User: What chemical problem does this site on the Dictyostelium HNH nuclease domain-containing protein pose for a 66-residue minibinder?

Target sequence: MLKNNYNNKKEQRQKQQQRPRDLKIYINPSGYRKYYDENSKSWKFTHRTVGQRKVGRELYANEVVHHINKDTSDNRYSNLVVLKKNIHEQVHKSSYNESNCCFRCGRGSHWSSSCYASNDIDGNEL

Starting binder: QPENYMKIILRQGDIRIEFDRTKGTVDLFENGRLVIYLENRSIDFNAVMARPFSELEREVERLARQ

Computed backbone of the complex, before any changes:
């Protein structure tokens, strides 16, 4: 009798935990997309989660996720790149001067796919 | 991961769009009032999660005029 009541309670809890969930997405006035993560009970930035998936790890404290076309609501895989903060600053400087820079080292002479630099533009080891 | 959800609710400002792939419906609300209701839709949650909100809103509005 008591054992049956315990098992029924456990099954009901498991069924409630396994019910399909709605995905809630909020887009702030700046265009950044957040989703509600039920496991952590917190809102998370979509672009940061996509960036972590792209690199296969958690982001380091000195990393940001950059929107290549500068549309903060466009979180397609091809539009996001994980950058070191100093390189992100260089990307913005280059864009302000209507020029481009390497996403790996920050120099303007090549694309990141052709980057063989040992240090970035600020002297940090790569 | 999108396959684990039955419904996606997007909100920006006064506009809310609800995509329900179980019912095949898309509901667009303005200031909490339902103003567009679409039925019989095959909904691609990967596109919903990835596309800018303005593109999704325009697509819903375009479909409502058909």
């Amino acid at each position: 009798m008591l054992k049956n009541n315990y098992n029924n309670k456990k099954e009901q809890r498991q069924k409630q935990q396994q019910r399909p969930r709605d995905l809630k997405i909020y887009i702030n006035p700046s265009g950044y997309r957040k989703y509600y993560d039920e496991n952590s009970k917190s809102w998370k930035f979509t672009h940061r989660t996509v960036g972590q998936r792209k690199v296969g790890r958690e982001l380091y404290a000195n990393e940001v996720v950059h929107h290549i076309n500068k549309d903060t609501s466009d979180n397609r895989y091809s539009n996001l790149v994980v950058l070191k903060k100093n390189i992100h600053e260089q990307v913005h400087k280059s864009s302000y001067n209507e020029s481009n820079c390497c996403f790996r080292c920050g120099r303007g002479s090549h694309w990141s796919s052709s980057c063989y630099a040992s240090n970035d533009i600020d002297g940090n080891e790569l | 991961q999108p396959e684990n959800y039955m419904k996606i609710i997007l909100r920006q400002g006064d506009i809310r769009i609800e995509f329900d792939r179980t019912k095949g419906t898309v509901d667009l609300f303005e200031n909490g009032r339902l103003v567009i209701y679409l039925e019989n839709r095959s909904i691609d949650f990967n596109a919903v999660m990835a596309r800018p909100f303005s593109e999704l809103e325009r697509e819903v509005e375009r479909l409502a005029r058909q």

Model: The binder must satisfy an exposed strand's backbone and cover hydrophobic side chains amid charged ones. Initially, binder K7, I9 and R11 pair with target L23, I25 and I27, while the backbone of binder V48, M49 and R51 hydrogen-bonds to target R33. All structures and binding effects here are computed, not measured.

User: What do the binder mutations M6D, Q12K and M49V do?

Model: Predicted affinity is higher, making this design the incumbent. D6 trades packing on target P20 for a backbone bond with target R21. K12 still touches target I27, and V49 loses target L23 but keeps its bond to target R33. Binder K7 and A50 gain backbone bonds with target R21 and N75, respectively. Extended pairing may explain the gain, though no mutation is isolated.

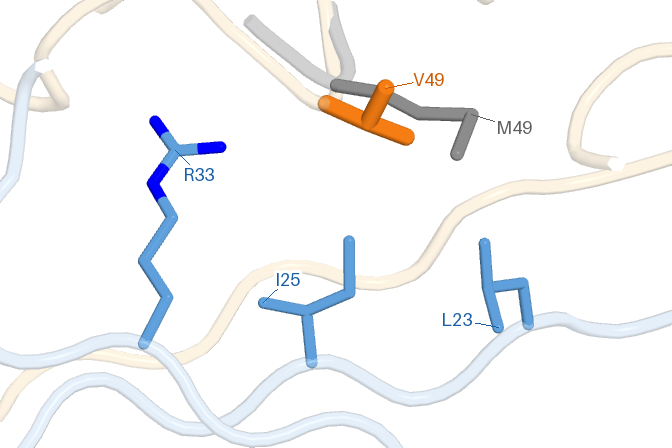
M49V beside target L23, I25 and R33, with the old side chain gray, the new orange and target residues blue. Throughout, dashed lines are the polar contacts of just the one model drawn; only those that persist from model to model count as bonds in the text.

User: How about F53K, E55L and L56A?

Model: Predicted binding is much weaker, and no reliable pose emerges. In the incumbent, F53 rests on target I27, E55 forms a salt bridge with target R76, and L56 grazes target R33. Losing both a hydrophobic contact and a charge pair is a plausible cause.

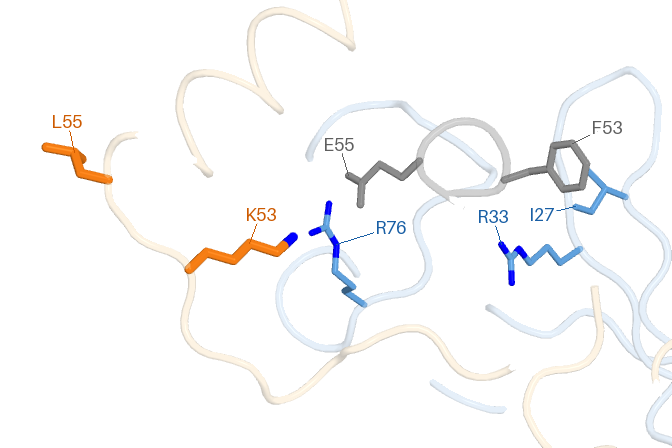
F53K and E55L on the earlier pose, with target I27, R33 and R76.

User: And P2L with A50T?

Model: Predicted affinity is essentially unchanged, so neither is kept. L2 brushes target L23, where proline has no steady contact. T50 retains alanine's contacts with target N75 and R76 and adds packing on N75, while binder V49 reaches target I25. These additions bring no evident net benefit.

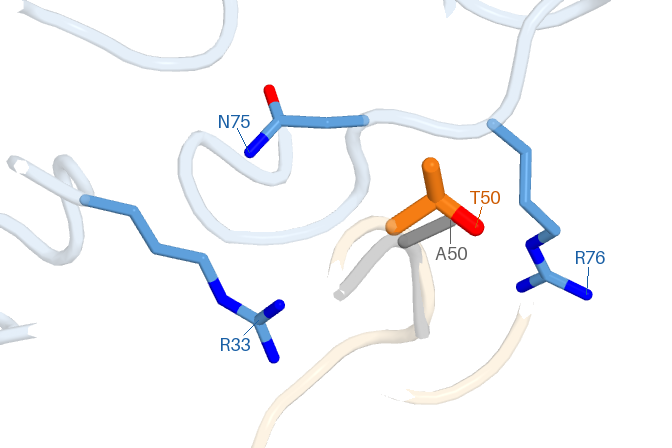
A50T with target R33, N75 and R76.

User: What follows from V49I and L56E?

Model: This is a far poorer predicted binder, with no dependable placement. V49 bonds to target R33 through its backbone, which isoleucine could also do, and L56 hardly reaches that arginine. The contacts leave this unexplained, though glutamate might disturb the binder's own helix packing.

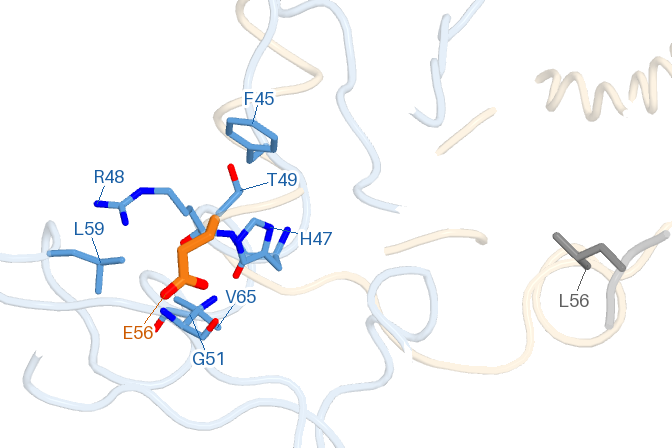
L56E on the earlier pose, with target F45, H47, R48, T49, G51, L59 and V65.

User: What about L10W and F53N?

Model: Predicted affinity is much lower, and the pose is uncertain. The incumbent's L10 and F53 cover target I25 and I27. Tryptophan may crowd that patch, while polar asparagine would cover it poorly.

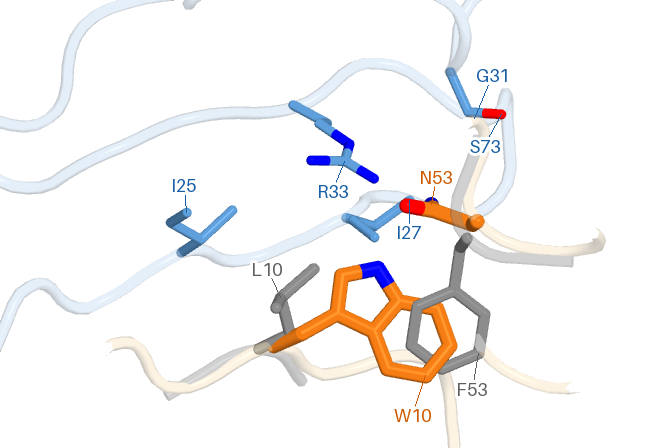
L10W and F53N on the earlier pose, with target I25, I27, G31, R33 and S73.

User: And L10A with E55Y?

Model: The pair is predicted to destabilize the complex greatly, leaving no trustworthy pose. Alanine has little of leucine's reach toward target I25, and tyrosine lacks the charge that pairs with target R76. Either loss could be responsible.

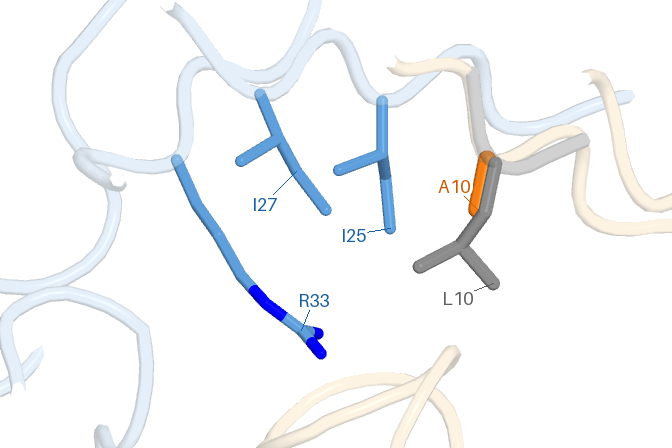
L10A on the earlier pose, with target I25, I27 and R33.

User: How do I8F, K12Q and V49T fare?

Model: Predicted binding is far weaker, with no settled arrangement. The incumbent's I8 lies against target L23 and I25, K12 against target I27, and V49 bonds to target R33. Glutamine already works at 12 in the starting design, so the bulky ring or polar threonine seems likelier to be the trouble.

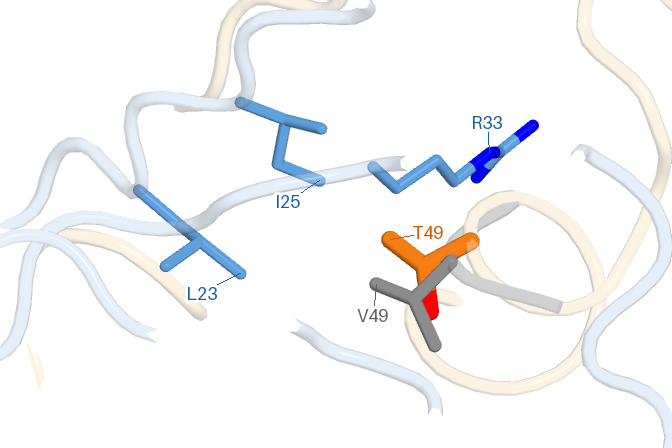
V49T on the earlier pose, with target L23, I25 and R33.

User: What happens with I8R and F53G?

Model: Predicted affinity is far lower, and the binder cannot be placed with confidence. Arginine brings charge to isoleucine's spot against target L23 and I25. Glycine removes the ring covering target I27 and may loosen the binder's helix.

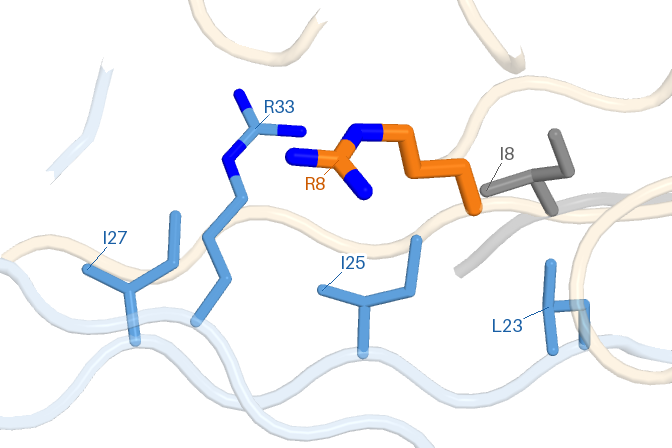
I8R on the earlier pose, with target L23, I25, I27 and R33.

User: And K7D with V48A?

Model: The result is a much poorer predicted binder, lacking a reliable pose. K7 pairs with the backbone of target R21 and L23 and lies against target D22, which aspartate could repel. V48 bonds to target R33 through its backbone, so any cost of alanine is probably indirect.

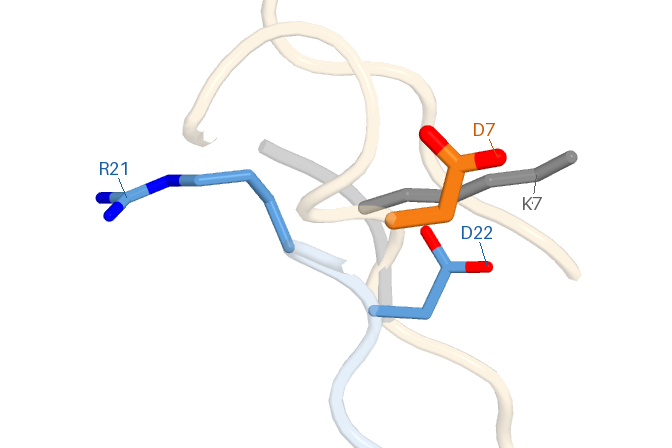
K7D on the earlier pose, with target R21 and D22.

User: What do K12Y and E55K do?

Model: Predicted binding is weaker. Y12 keeps lysine's contact with target I27, but K55 loses the salt bridge to target R76. The pose shifts: binder K7 loses its bond with target R21, and binder A50 lets go of target N75 and R76. Reversing the charge near an arginine is the likelier cause.

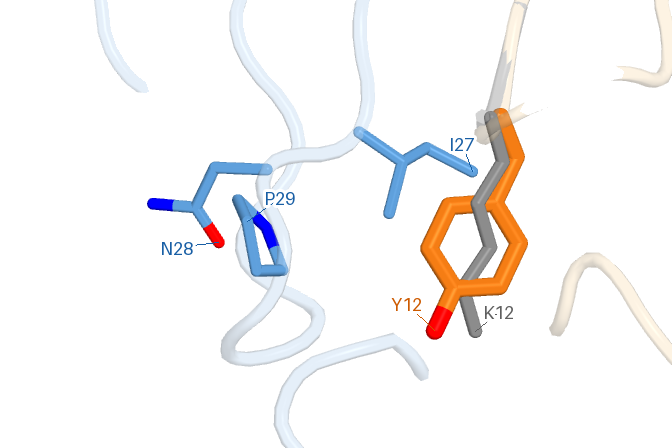
K12Y with target I27, N28 and P29.

User: How about Y5D and K7I?

Model: Together they are predicted to destabilize the complex severely, and no clear pose remains. Y5 spreads across target R21, D22 and L23, a surface too broad for aspartate. Isoleucine could preserve K7's backbone bonds but removes a positive charge beside target D22.

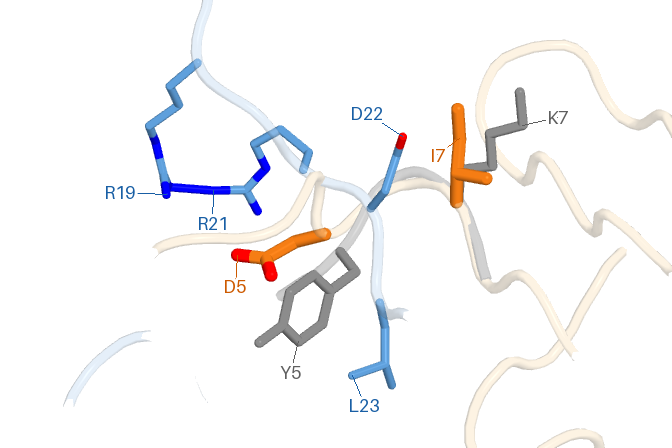
Y5D and K7I on the earlier pose, with target R19, R21, D22 and L23.

User: And Q1Y with P52S?

Model: Predicted affinity is much lower, without a convincing pose. The incumbent's Q1 only skims target Y35 and R53, whereas P52 sits against target S73 and D74. Serine may relax a turn that proline holds in shape, although the tyrosine could also contribute.

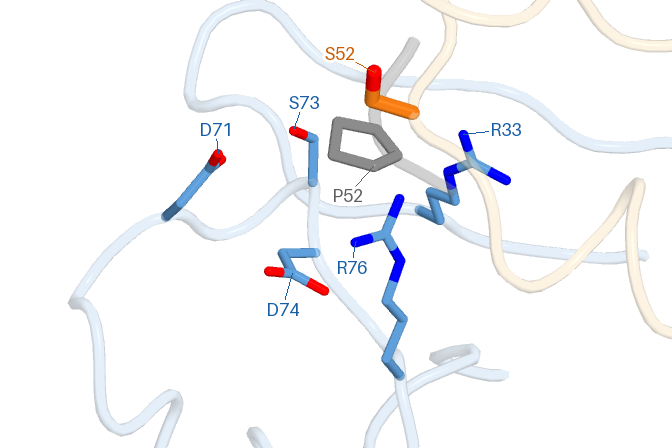
P52S with target R33, D71, S73, D74 and R76.

User: What comes of E3Y and R51A?

Model: This design is a better predicted binder and becomes the incumbent. Neither residue at 3 has a steady target contact here. A51 keeps the backbone bond to target R33, and binder P52 gains packing on target R76. Removing a positive charge near those arginines may help, but the two mutations are not separated.

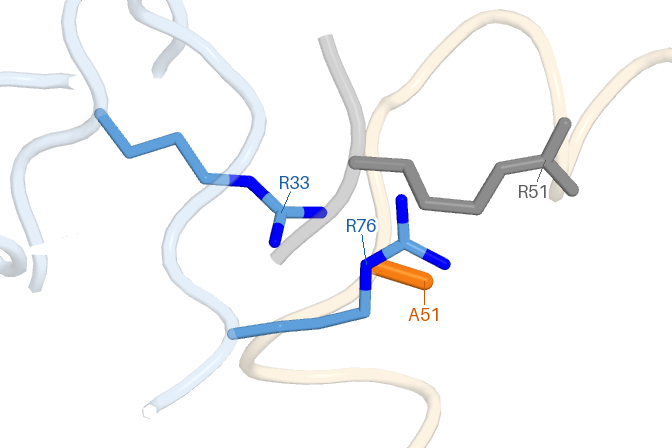
R51A with target R33 and R76.

User: What about P52Q and F53A?

Model: Predicted binding is much weaker, and the placement is unreliable. P52 lies against target D74 and R76, while F53 covers target I27 and bonds through its backbone to target S73. The replacements probably sacrifice both the turn's rigidity and hydrophobic cover.

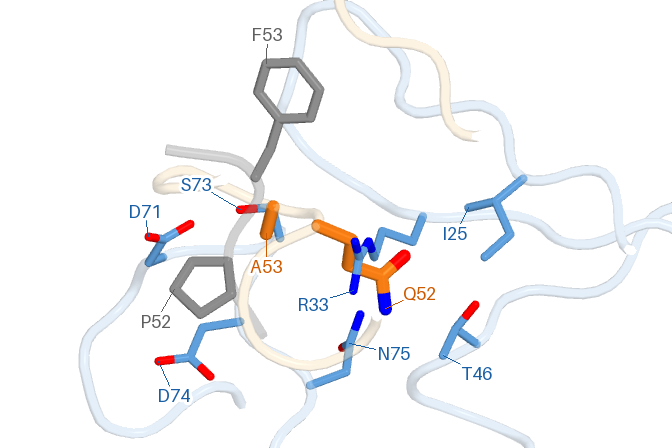
P52Q and F53A on the earlier pose, with target I25, R33, T46, D71, S73, D74 and N75.

User: And T22S, N40A and A51S?

Model: Predicted affinity is far lower, with no well-defined pose. Binder T22 and N40 have no steady target contacts, and serine could in principle keep A51's backbone bond to target R33. The contacts do not explain this result.

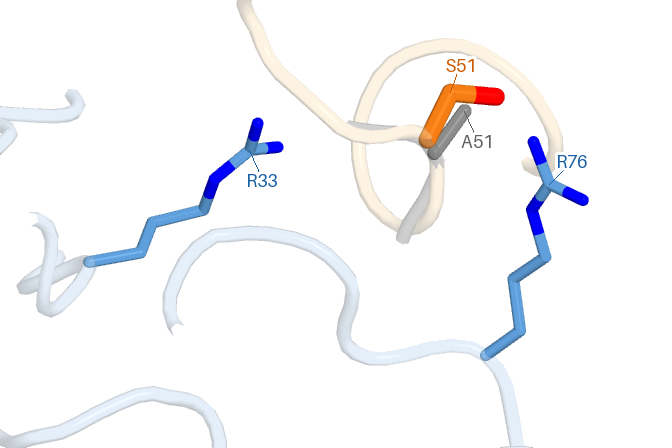
A51S on the earlier pose, with target R33 and R76.

User: How do R11F and A50T fare?

Model: They are predicted to stabilize the complex, and the incumbent takes both. F11 keeps the backbone bonds with target I25 and I27 and adds packing on target K24 and Y26. T50 keeps its backbone bonds with target N75 and R76 and adds packing on target V50 and N75. As the pose shifts, binder I9 gains target K24 and binder L10 loses target I27. A ring suits lysine's hydrocarbon stem and a neighboring tyrosine. Since A50T with P2L changes little, R11F is the likelier driver, though it is never tested alone.

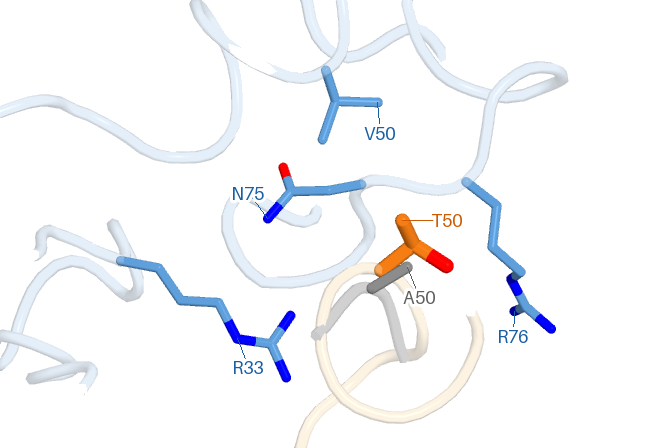
A50T with target R33, V50, N75 and R76.

User: What about I8F with T50D?

Model: Predicted binding is far weaker. F8 keeps target L23 but loses target I25. D50 gains a backbone bond to target R33 and still touches target N75 and R76, but loses target V50 and the backbone bond with R76. Both mutations give up hydrophobic contact, and both designs containing I8F fare badly, suggesting that the ring fits poorly.

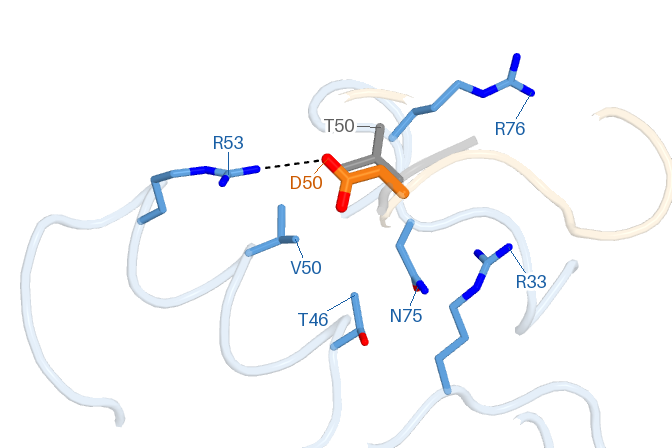
T50D with target R33, T46, V50, R53, N75 and R76.

User: And P52A, F53Y and E55W?

Model: This is a much poorer predicted binder, with its pose in doubt. It removes the proline against target D74 and R76, adds a hydroxyl to the ring on target I27, and gives up the salt bridge to target R76. Any of these could matter.

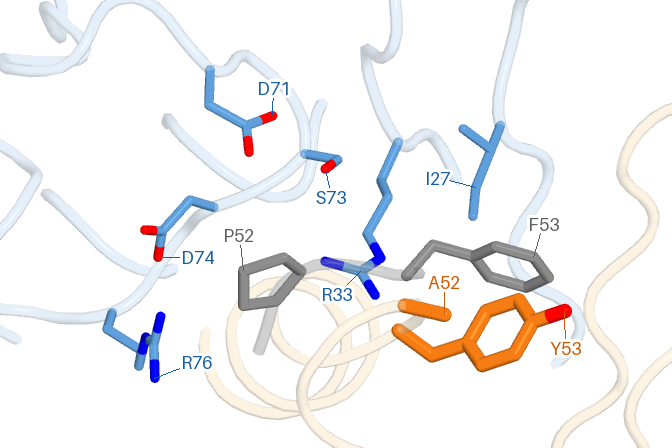
P52A and F53Y on the earlier pose, with target I27, R33, D71, S73, D74 and R76.

User: Which design is best overall?

Model: The one carrying E3Y, M6D, R11F, Q12K, M49V, A50T and R51A. Its predicted affinity is far higher than the starting design's, and its interface is modelled with confidence. Here binder Y3 also packs against and hydrogen-bonds to target R53.

Final binder: QPYNYDKIILFKGDIRIEFDRTKGTVDLFENGRLVIYLENRSIDFNAVVTAPFSELEREVERLARQ

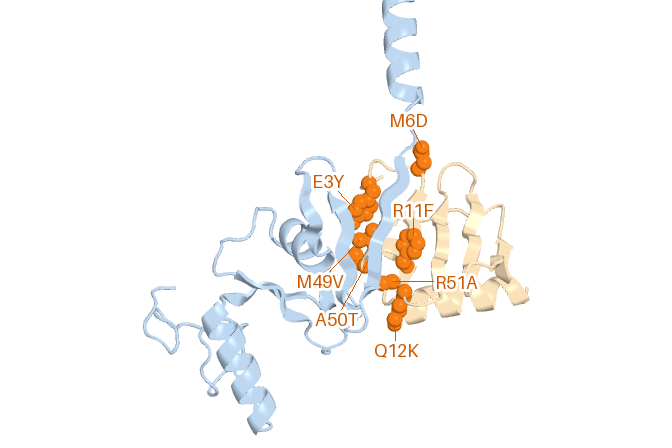
The whole final complex, with the target pale blue, the binder pale orange and side chains that differ from the start as orange spheres.

User: What does this target want from a binder?

Model: The predictions favor backbone pairing between binder D6, K7, I9 and F11 and the target stretch from R21 to I27. Along it, they favor aromatic binder Y5 over target R21 through L23, positive binder K7 beside target D22, aliphatic binder I8 and L10 on target I25, and binder F11 over target K24 and Y26.

In the second contact region, they favor backbone bonds from binder V49 and A51 to target R33, and from a small, uncharged binder residue at 50 to target N75 and R76. Rigid binder P52 meets target D74, hydrophobic binder F53 covers target I27, and acidic binder E55 pairs with target R76.

They disfavor designs that resize binder I8 or L10, put acid at binder 5, 7, 50 or 56, or replace binder P52, F53 or E55. Because mutations always come in groups, each positional preference remains an inference.